The target is a DUF4303 domain-containing protein from Gammaproteobacteria.

Target sequence (possibly a single domain): MKLEEQIEKLSDIGLSLNKGVTINDLLLSYSREEYESNPFDLILFVYGIEIEEEPWGRFVCDQAWNFDVEAIEDDGSYTEIVKQFHRIIGRAKSLEGLRDSVNLEEHYAELQYSVDGVNRLMKPEIDDDWADAKTIDIILSDLRQPGFDFYPKDNGQASIWFYLSESQAIELNKLANNVFNLERKPWWKVW

Starting nanobody, numbered sequentially along the chain: QVQLQESGGGVVGPGGSLRLACAFSGRTFSKYIMAWFRQTPGEERDFVAAINEDGSSTSYGDFVEGRFTITRDNAKNTVNLQMNFLKPEDTADYYCAAVRLGAGGQKRLYWGQGTQVTVSS

Backbone model:
């Protein structure tokens, strides 16, 4: 399947390239042949990443983000996570007062923000550079809009998170050969 | 780094009992789901039992049929498998496993070295 067709089909589902992003930006990451030999594989990863060229801070798709939970180092680690999940919901809720404090040596972290006027103050647990899963769940819950959810796709070391309606996630699964696990598993089926 | 050390394997007759132990070290034990698996040569590992982080929930493979009990002691960083009414079919290498779950289904999985259980007439 041609790269242009992959882009078009993703856009039909609701995953569009950001304004000003072109095929040339995708070709910074992989060759056309690499995209076309495995349709809806490398392109889904690339939709979750920052464009690797100046000006910095541009993303390929504002509904996707590649997130590795081994991301906690210093001040700004949790605020970056909140900013990115806020970006992929299209900034549809207000976000104010976003601050964190992170000190791995003292086993201390604090995160605060207001989403749609609702204040949050959290003390994420520190265990190496792992983002605290309970804290992430609260962030996602605060940002989630009715009818939409965060759908992670495993890419080995990290997950690419897509913000989609249930129907859009179902359509992406059909298109890309079941990239999401849409069924709940028993807690013990994690092996 | 997580380390798992199994013990308590051995040879017993049919209908006998064994108690396996797994010592966990290197990380915060109460963050980990713990499990036992077993494997015979040339086969994939079979799920035996699992216990959640605080020990409030357990699950067992169908072949266990109420004969095994998994327990954990978060103060001693240990998981045990009490095996009763052992059958020749229970002969296998038994592995302790630990997994920590992160956001988005990200996980880190660790295996012990195994302990042999032999049930012979």
């Amino acid at each position: 399947m041609k790269l242009e067709e992959q882009i078009e089909k993703l856009s039909d589902i609701g995953l569009s390239l950001n304004k000003g992003v072109t095929i040339n930006d995708l070709l910074l990451s992989y060759s056309r042949e690499e995209y076309e030999s495995n349709p809806f594989d490398l392109i889904l990863f690339v939709y979750g990443i920052e464009i690797e060229e100046e000006p910095w801070g541009r993303f390929v798709c504002d509904q996707a983000w590649n997130f590795d939970v081994e991301a906690i180092e210093d001040d700004g680690s949790y605020t970056e996570i909140v900013k990115q999940f806020h970006r992929i919901i299209g900034r549809a809720k207000s976000l104010e007062g976003l601050r964190d404090s992170v000190n791995l040596e003292e086993h201390y972290a604090e995160l605060q923000y207001s989403v749609d006027g609702v204040n949050r103050l959290m003390k994420p647990e520190i265990d190496d550079d792992w983002a605290d899963a309970k804290t992430i769940d609260i962030i996602l819950s605060d940002l989630r809009q009715p009818g939409f959810d965060f759908y992670p796709k495993d890419n080995g070391q990290a997950s690419i998170w897509f913000y989609l309606s249930e129907s859009q996630a179902i359509e992406l699964n059909k298109l890309a050969n079941n990239v999401f696990n849409l069924e709940r598993k028993p807690w013990w089926k994690v092996w | 780094q997580v380390q798992l050390q199994e013990s308590g394997g051995g040879v017993v007759g049919p209908g006998g009992s064994l108690r396996l132990a797994c010592a966990f070290s290197g990380r915060t034990f109460s963050k980990y789901i713990m499990a036992w698996f077993r494997q015979t040569p040339g086969e994939e590992r079979d799920f035996v039992a699992a216990i959640n982080e605080d020990g409030s929930s357990t699950s067992y493979g169908d072949f266990v049929e109420g004969r095994f009990t998994i327990t954990r002691d978060n103060a001693k960083n240990t998981v045990n498998l009490q095996m009763n009414f052992l059958k020749p079919e229970d002969t296998a290498d038994y592995y302790c496993a630990a997994v920590r779950l992160g956001a988005g289904g990200q996980k880190r999985l660790y295996w012990g070295q195994g302990t042999q259980v032999t049930v012979s007439s």

All structures and binding outcomes here are computational predictions, not measurements.

## Variant 1: R100Y

R100Y swaps a positive charge for an aromatic ring in the binder's CDR3. The starting design has no reliable pose, so R100 has no assignable partners. The edit is predicted to impair binding. The pose stays uncertain, leaving no contacts to explain why, and R100 is kept.

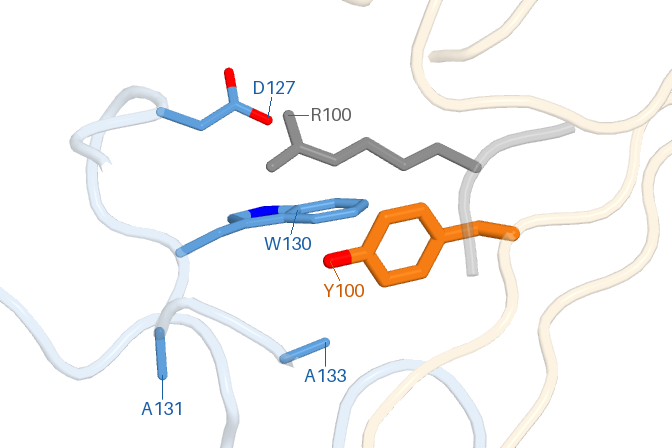
R100Y near target D127, W130 and A133, with the old side chain gray, the new one orange and target residues blue. These views use one predicted model apiece and draw its polar contacts as dashes; the discussion ignores those that don't recur across predictions.

## Variant 2: L109P

L109P changes another CDR3 residue whose contacts are unknown. Versus the starting design, this variant is probably an equally good binder. The proline only grazes target W191, perhaps too lightly to matter, and is not adopted.

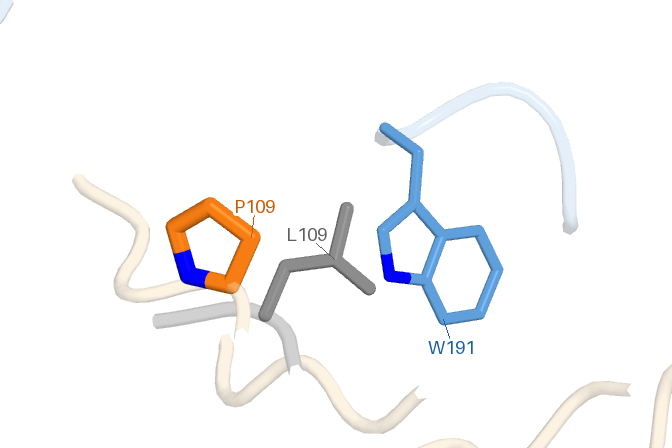
L109P beside target W191.

## Variant 3: V99A

V99A trims a CDR3 side chain, again with no dependable pose to show its partners. The binder's predicted hold on the target is stronger. A99 packs against target W191, and its small methyl may let that bulky ring settle closer. This becomes the working design.

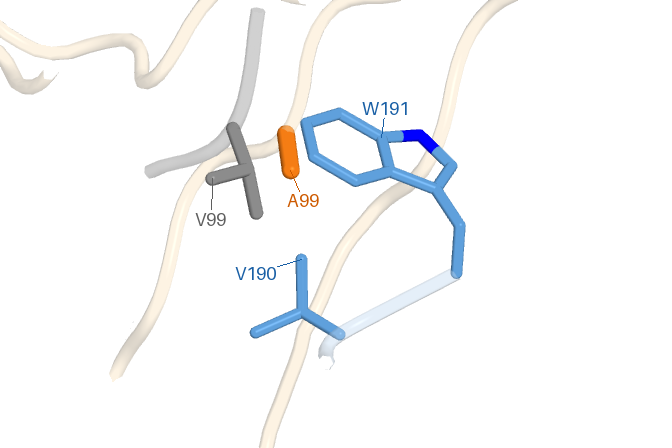
V99A with target V190 and W191.

## Variant 4: A103N

A103N adds an amide in CDR3, where alanine rests against target I136. The edit improves predicted binding. N103 packs against target A133, I136 and W161 and hydrogen-bonds to D137 and the A133 backbone. Satisfying polar groups beside a hydrophobic patch likely outweighs a lost hydrogen bond between binder S59 and target W188. A103N is carried forward.

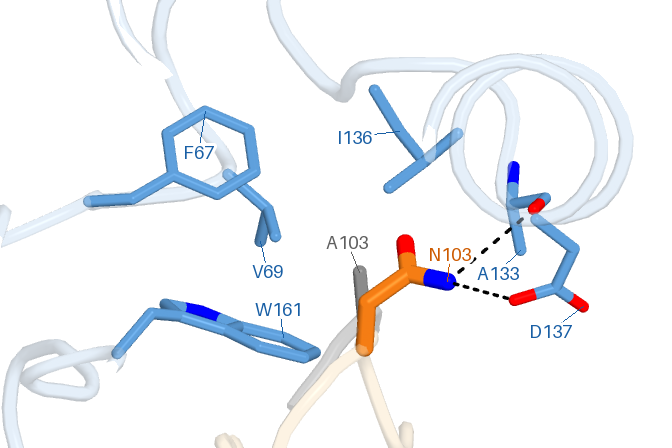
A103N among target A133, I136, D137 and W161.

## Variant 5: Q106I + R108Y

Both edits are in CDR3. Q106 hydrogen-bonds to the backbone of target F67 and V69 and packs against D68, V69, A158 and S159. R108 forms salt bridges with target D68 and E70, contacts W130 and bonds to the Q157 backbone.

Versus the working design, this variant is probably a much weaker binder. No credible pose remains. Isoleucine has no side-chain hydrogen bonds to offer and tyrosine no positive charge, so either could contribute. Both are discarded.

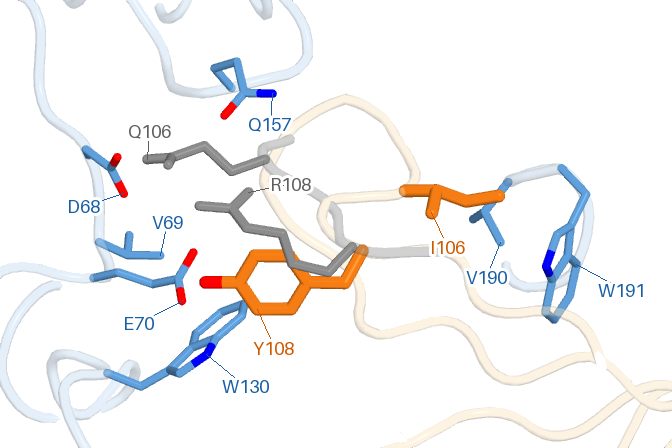
Q106I + R108Y overlaid on the earlier pose, near target D68, V69, E70 and Q157.

## Variant 6: G102Q

G102Q adds a side chain to a CDR3 glycine that just brushes target W130. The modelled hold is weaker. Q102 packs against target V69, W130 and A133 and bonds to the A131 backbone, while binder R108 gains a bond to target Q157. These gains don't explain the result, though the loop may need glycine's flexibility. G102 stays.

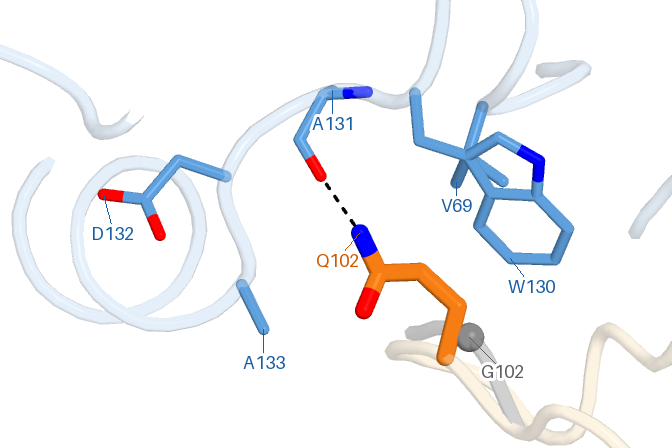
G102Q with target V69, W130, A131 and A133.

## Variant 7: A35L + N52E

In CDR1, A35 packs against target W191, and in CDR2, N52 lies against target W187. Together, A35L + N52E are predicted to impair binding severely. L35 meets target W188 instead, E52 finds no stable partner, and binder I33 trades W187 and W191 for W188. The tryptophans appear displaced, whether by leucine's bulk, glutamate's charge or both. Neither edit is kept.

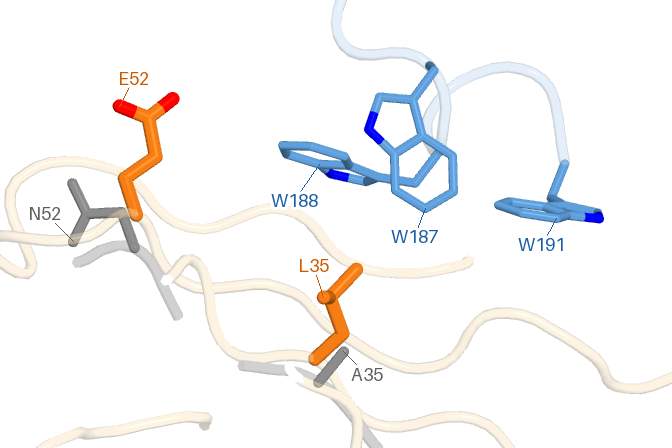
A35L + N52E around target W187, W188 and W191.

## Variant 8: N52P

N52P puts a rigid ring at the CDR2 contact with target W187. This variant probably binds about as well as the working design. Proline still packs against W187, suggesting the amide is dispensable. Binder L109 picks up target V190 while binder S57 loses W187. The working design is unchanged.

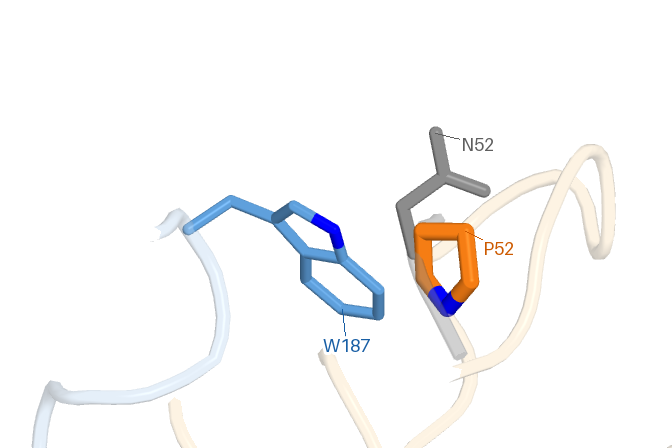
N52P against target W187.

## Variant 9: N52G + A98D

N52G removes the CDR2 side chain touching target W187, and A98D adds a charge in CDR3, where alanine skims target W191. The predicted hold is far weaker, with no trustworthy pose. Lost packing or a carboxylate near a hydrophobic ring could be responsible, but the pair cannot separate them. Both are dropped.

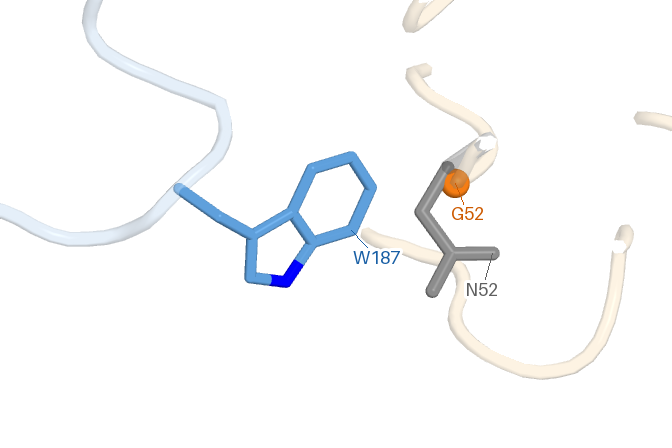
N52G from this variant, overlaid on the earlier pose beside target W187.

## Variant 10: G104E

G104E changes a CDR3 glycine whose backbone hydrogen-bonds to target S159. The edit sharply impairs computed binding. E104 makes only glancing contact with target P152, S159 and W161. The S159 bond shifts to binder G105, and binder Q106 loses its packing on target D68, A158 and S159. A side chain here seems to push the loop out of place, so G104 stays.

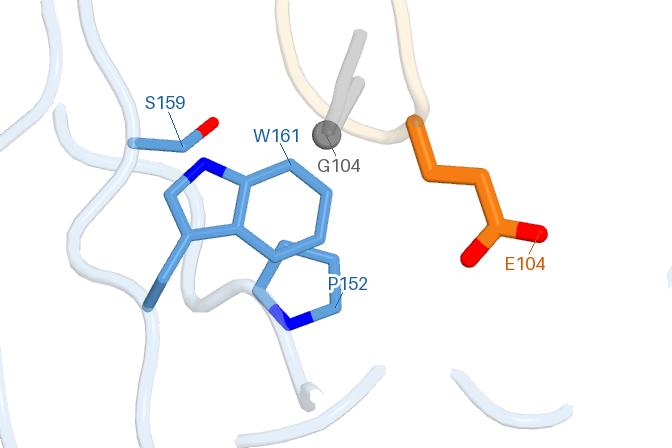
G104E near target P152, S159 and W161.

## Variant 11: S57D + S59H

These CDR2 serines pack against the target, S57 on W187 and S59 on W188. Versus the working design, the S57D + S59H variant is probably the stronger binder. Each new residue keeps that packing and adds a hydrogen bond to its tryptophan. Tryptophan offers an NH donor as well as a ring, which may explain why these polar groups suit it. The pair joins the working design, with the credit undivided.

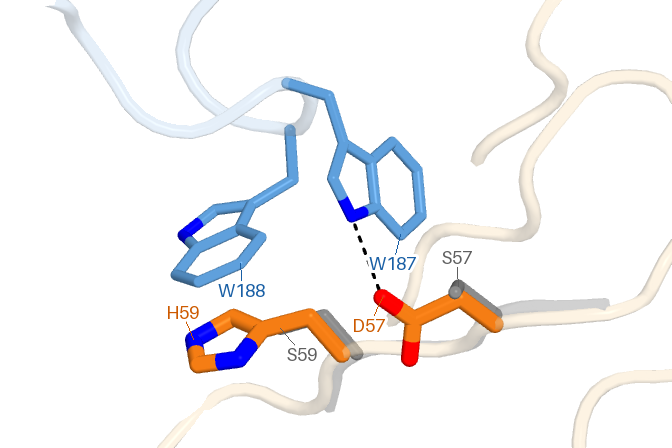
S57D + S59H with target W187 and W188.

## Variant 12: N52V

N52V places a branched hydrophobic residue where CDR2's asparagine contacts target W187. The predicted hold is essentially unchanged. Valine packs against the same ring, which binder H59 now also reaches. As with proline, modest packing seems sufficient. N52 is retained.

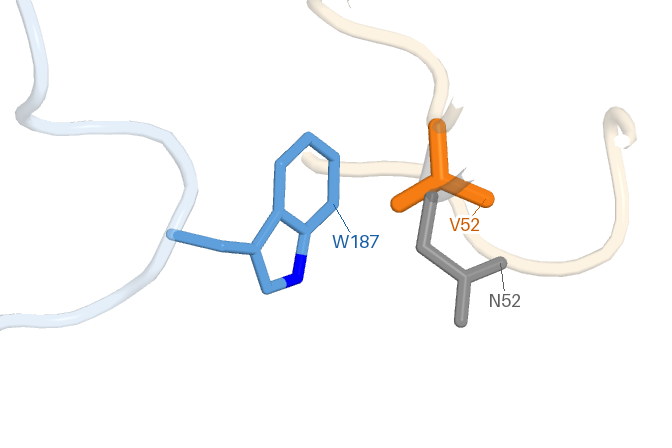
N52V against target W187.

## Variant 13: G102P

G102P stiffens CDR3 at the glycine lightly touching target W130. The edit is expected to impair binding greatly. Proline packs against target V69 and W130, but binder N103 loses target W161 and its bond to the A133 backbone. Binder Q106 also swaps its bond to the target F67 backbone for others. Given the glutamine result too, glycine probably permits a loop shape that positions its neighbors. It stays.

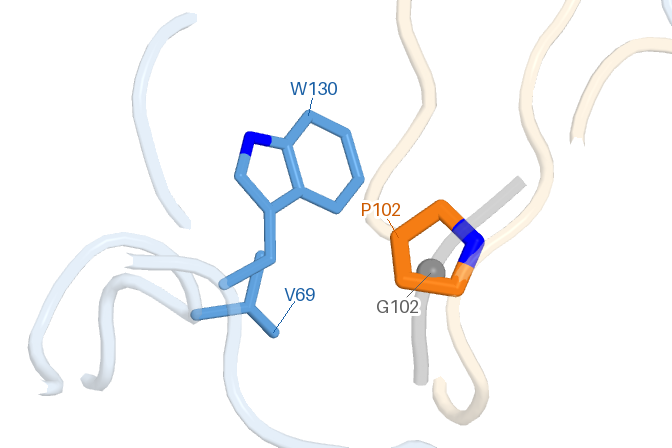
G102P with target V69 and W130.

## Variant 14: A99V

A99V restores the original CDR3 valine where alanine packs against target W191. This variant is probably a weaker binder than the working design. Valine still touches W191, but framework residue W111 of the binder no longer does. The extra bulk plausibly keeps that ring from seating fully, and A99 is kept.

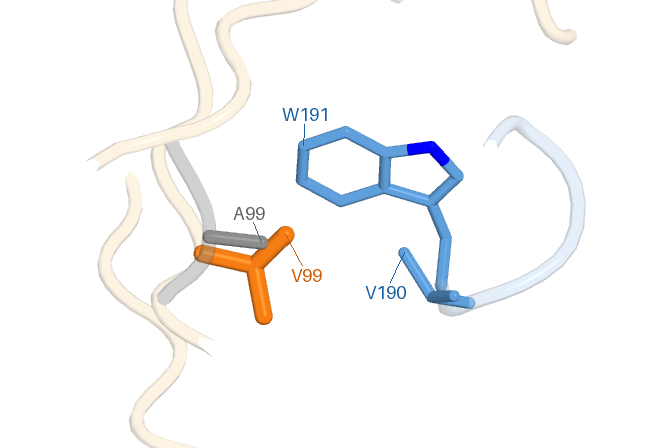
A99V beside target V190 and W191.

## Variant 15: G104Y

G104Y puts an aromatic ring on the CDR3 glycine that bonds through its backbone to target S159. The modelled hold is far weaker. Y104 keeps that bond, packs against target I136 and W161 and hydrogen-bonds to D137. However, binder N103 loses I136, W161 and its bond to the A133 backbone. Tyrosine apparently takes its neighbor's place, disturbing the loop much as glutamate may have. G104 remains.

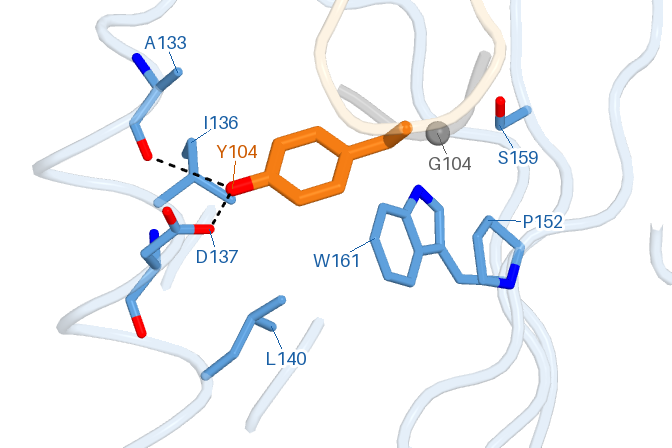
G104Y among target I136, D137, S159 and W161.

## Variant 16: A35L + Q106Y

CDR1's A35 contacts target W191, while CDR3's Q106 bonds to the backbone of target F67 and V69 and packs against D68, V69, A158 and S159. Introduced together, A35L + Q106Y greatly impair predicted binding.

L35 touches target V190 instead, and binder I33 and A97 lose W191. Y106 packs against target V69, W130, Q157 and A158 and bonds to E70, but the backbone bonds are gone. Crowding around W191 and loss of the amide are both plausible causes. Neither edit is adopted.

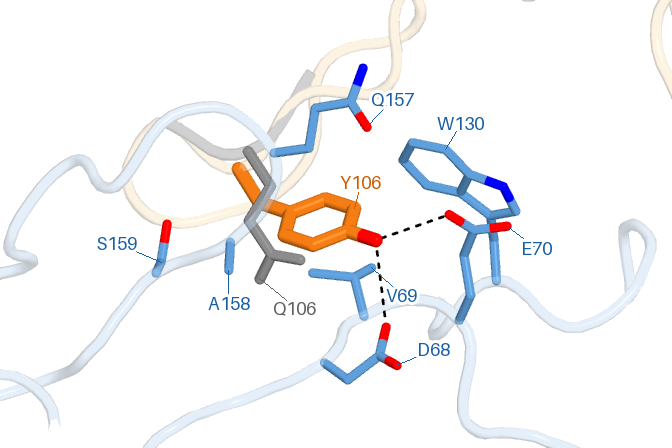
Q106Y from this variant, with target V69, E70, W130, Q157 and A158.

## Variant 17: N52I + D57L

N52I + D57L make CDR2 more hydrophobic. Both old residues pack against target W187, and D57 also hydrogen-bonds to it. Versus the working design, this variant is probably an equally good binder. Both replacements keep the packing, so the lost bond is either minor or offset by nonpolar contact. The working design stands.

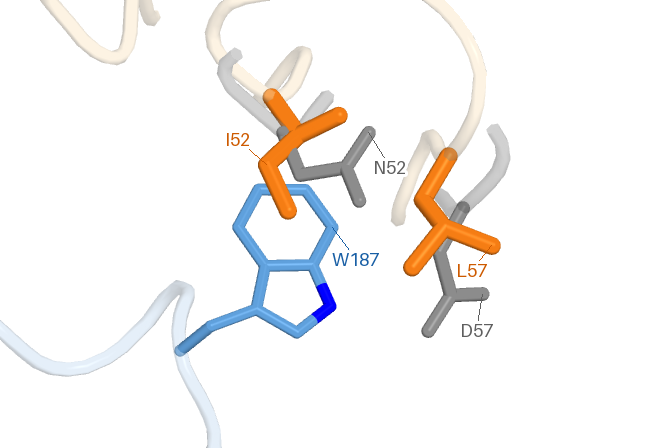
N52I + D57L against target W187.

## Variant 18: R108Y

R108Y alone replaces the CDR3 arginine that forms salt bridges with target D68 and E70, packs against E70, W130 and Q157, and bonds to the Q157 backbone. The predicted hold is far weaker.

Tyrosine keeps that backbone bond and hydrogen-bonds to D68, but the salt bridges vanish, and binder Q106 loses its bonds to the target F67 and V69 backbone. The positive charge likely anchors this stretch of loop on the acidic patch. R108 stays.

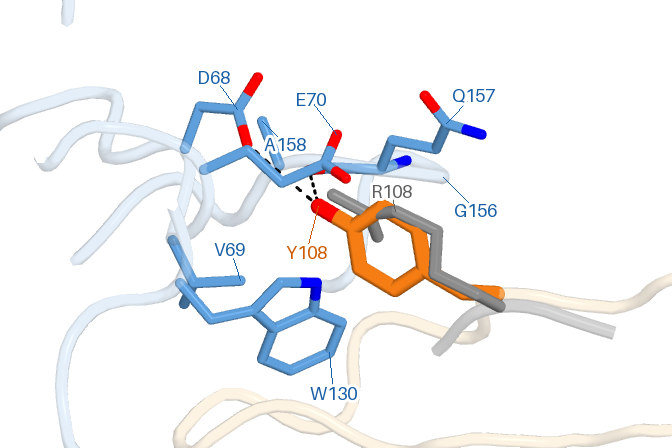
R108Y with target D68, E70, W130 and Q157.

## What this target wants

The best design carries S57D + S59H + V99A + A103N. It is predicted to bind far better than the start, with moderate confidence in the modelled interface.

Final sequence: QVQLQESGGGVVGPGGSLRLACAFSGRTFSKYIMAWFRQTPGEERDFVAAINEDGSDTHYGDFVEGRFTITRDNAKNTVNLQMNFLKPEDTADYYCAAARLGNGGQKRLYWGQGTQVTVSS

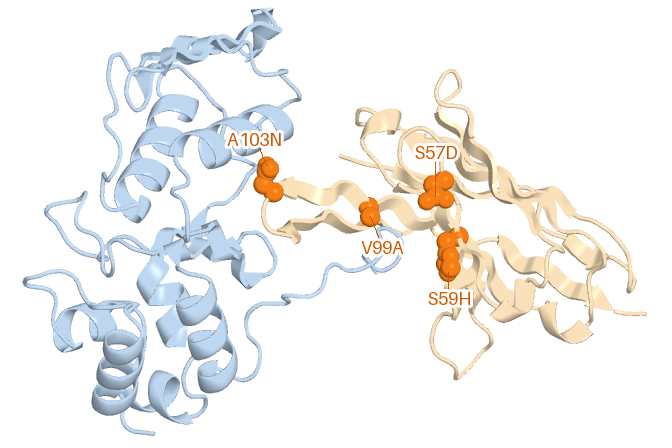
The final complex, with the target pale blue, the binder pale orange and the changed side chains as orange spheres.

The predictions favor room for the target's tryptophans. W191 sits among binder I33, A35, F37, A97, A99, L109 and W111, and alanine suits 99 better than valine. Against target W187, binder position 52 accepts asparagine, proline or valine, and isoleucine alongside L57. The D57 and H59 pair adds hydrogen bonds to target W187 and W188, though the bond from 57 appears replaceable.

In CDR3, the models favor asparagine at 103 for target A133, I136, D137 and W161, flanked by glycines at 102 and 104. They favor arginine at 108 for target D68 and E70. Q106 supplies bonds to the target backbone and looks worth keeping, although it was never changed alone. Binder R27, K31 and R100 add salt bridges to target D128, E125 and D127, respectively.

The predictions argue against side chains at 102 or 104, even ones that add contacts, and against tyrosine at 100 or 108. Leucine at 35, glutamate or glycine at 52 and aspartate at 98 also warrant caution, though each fared badly only in combination with another edit.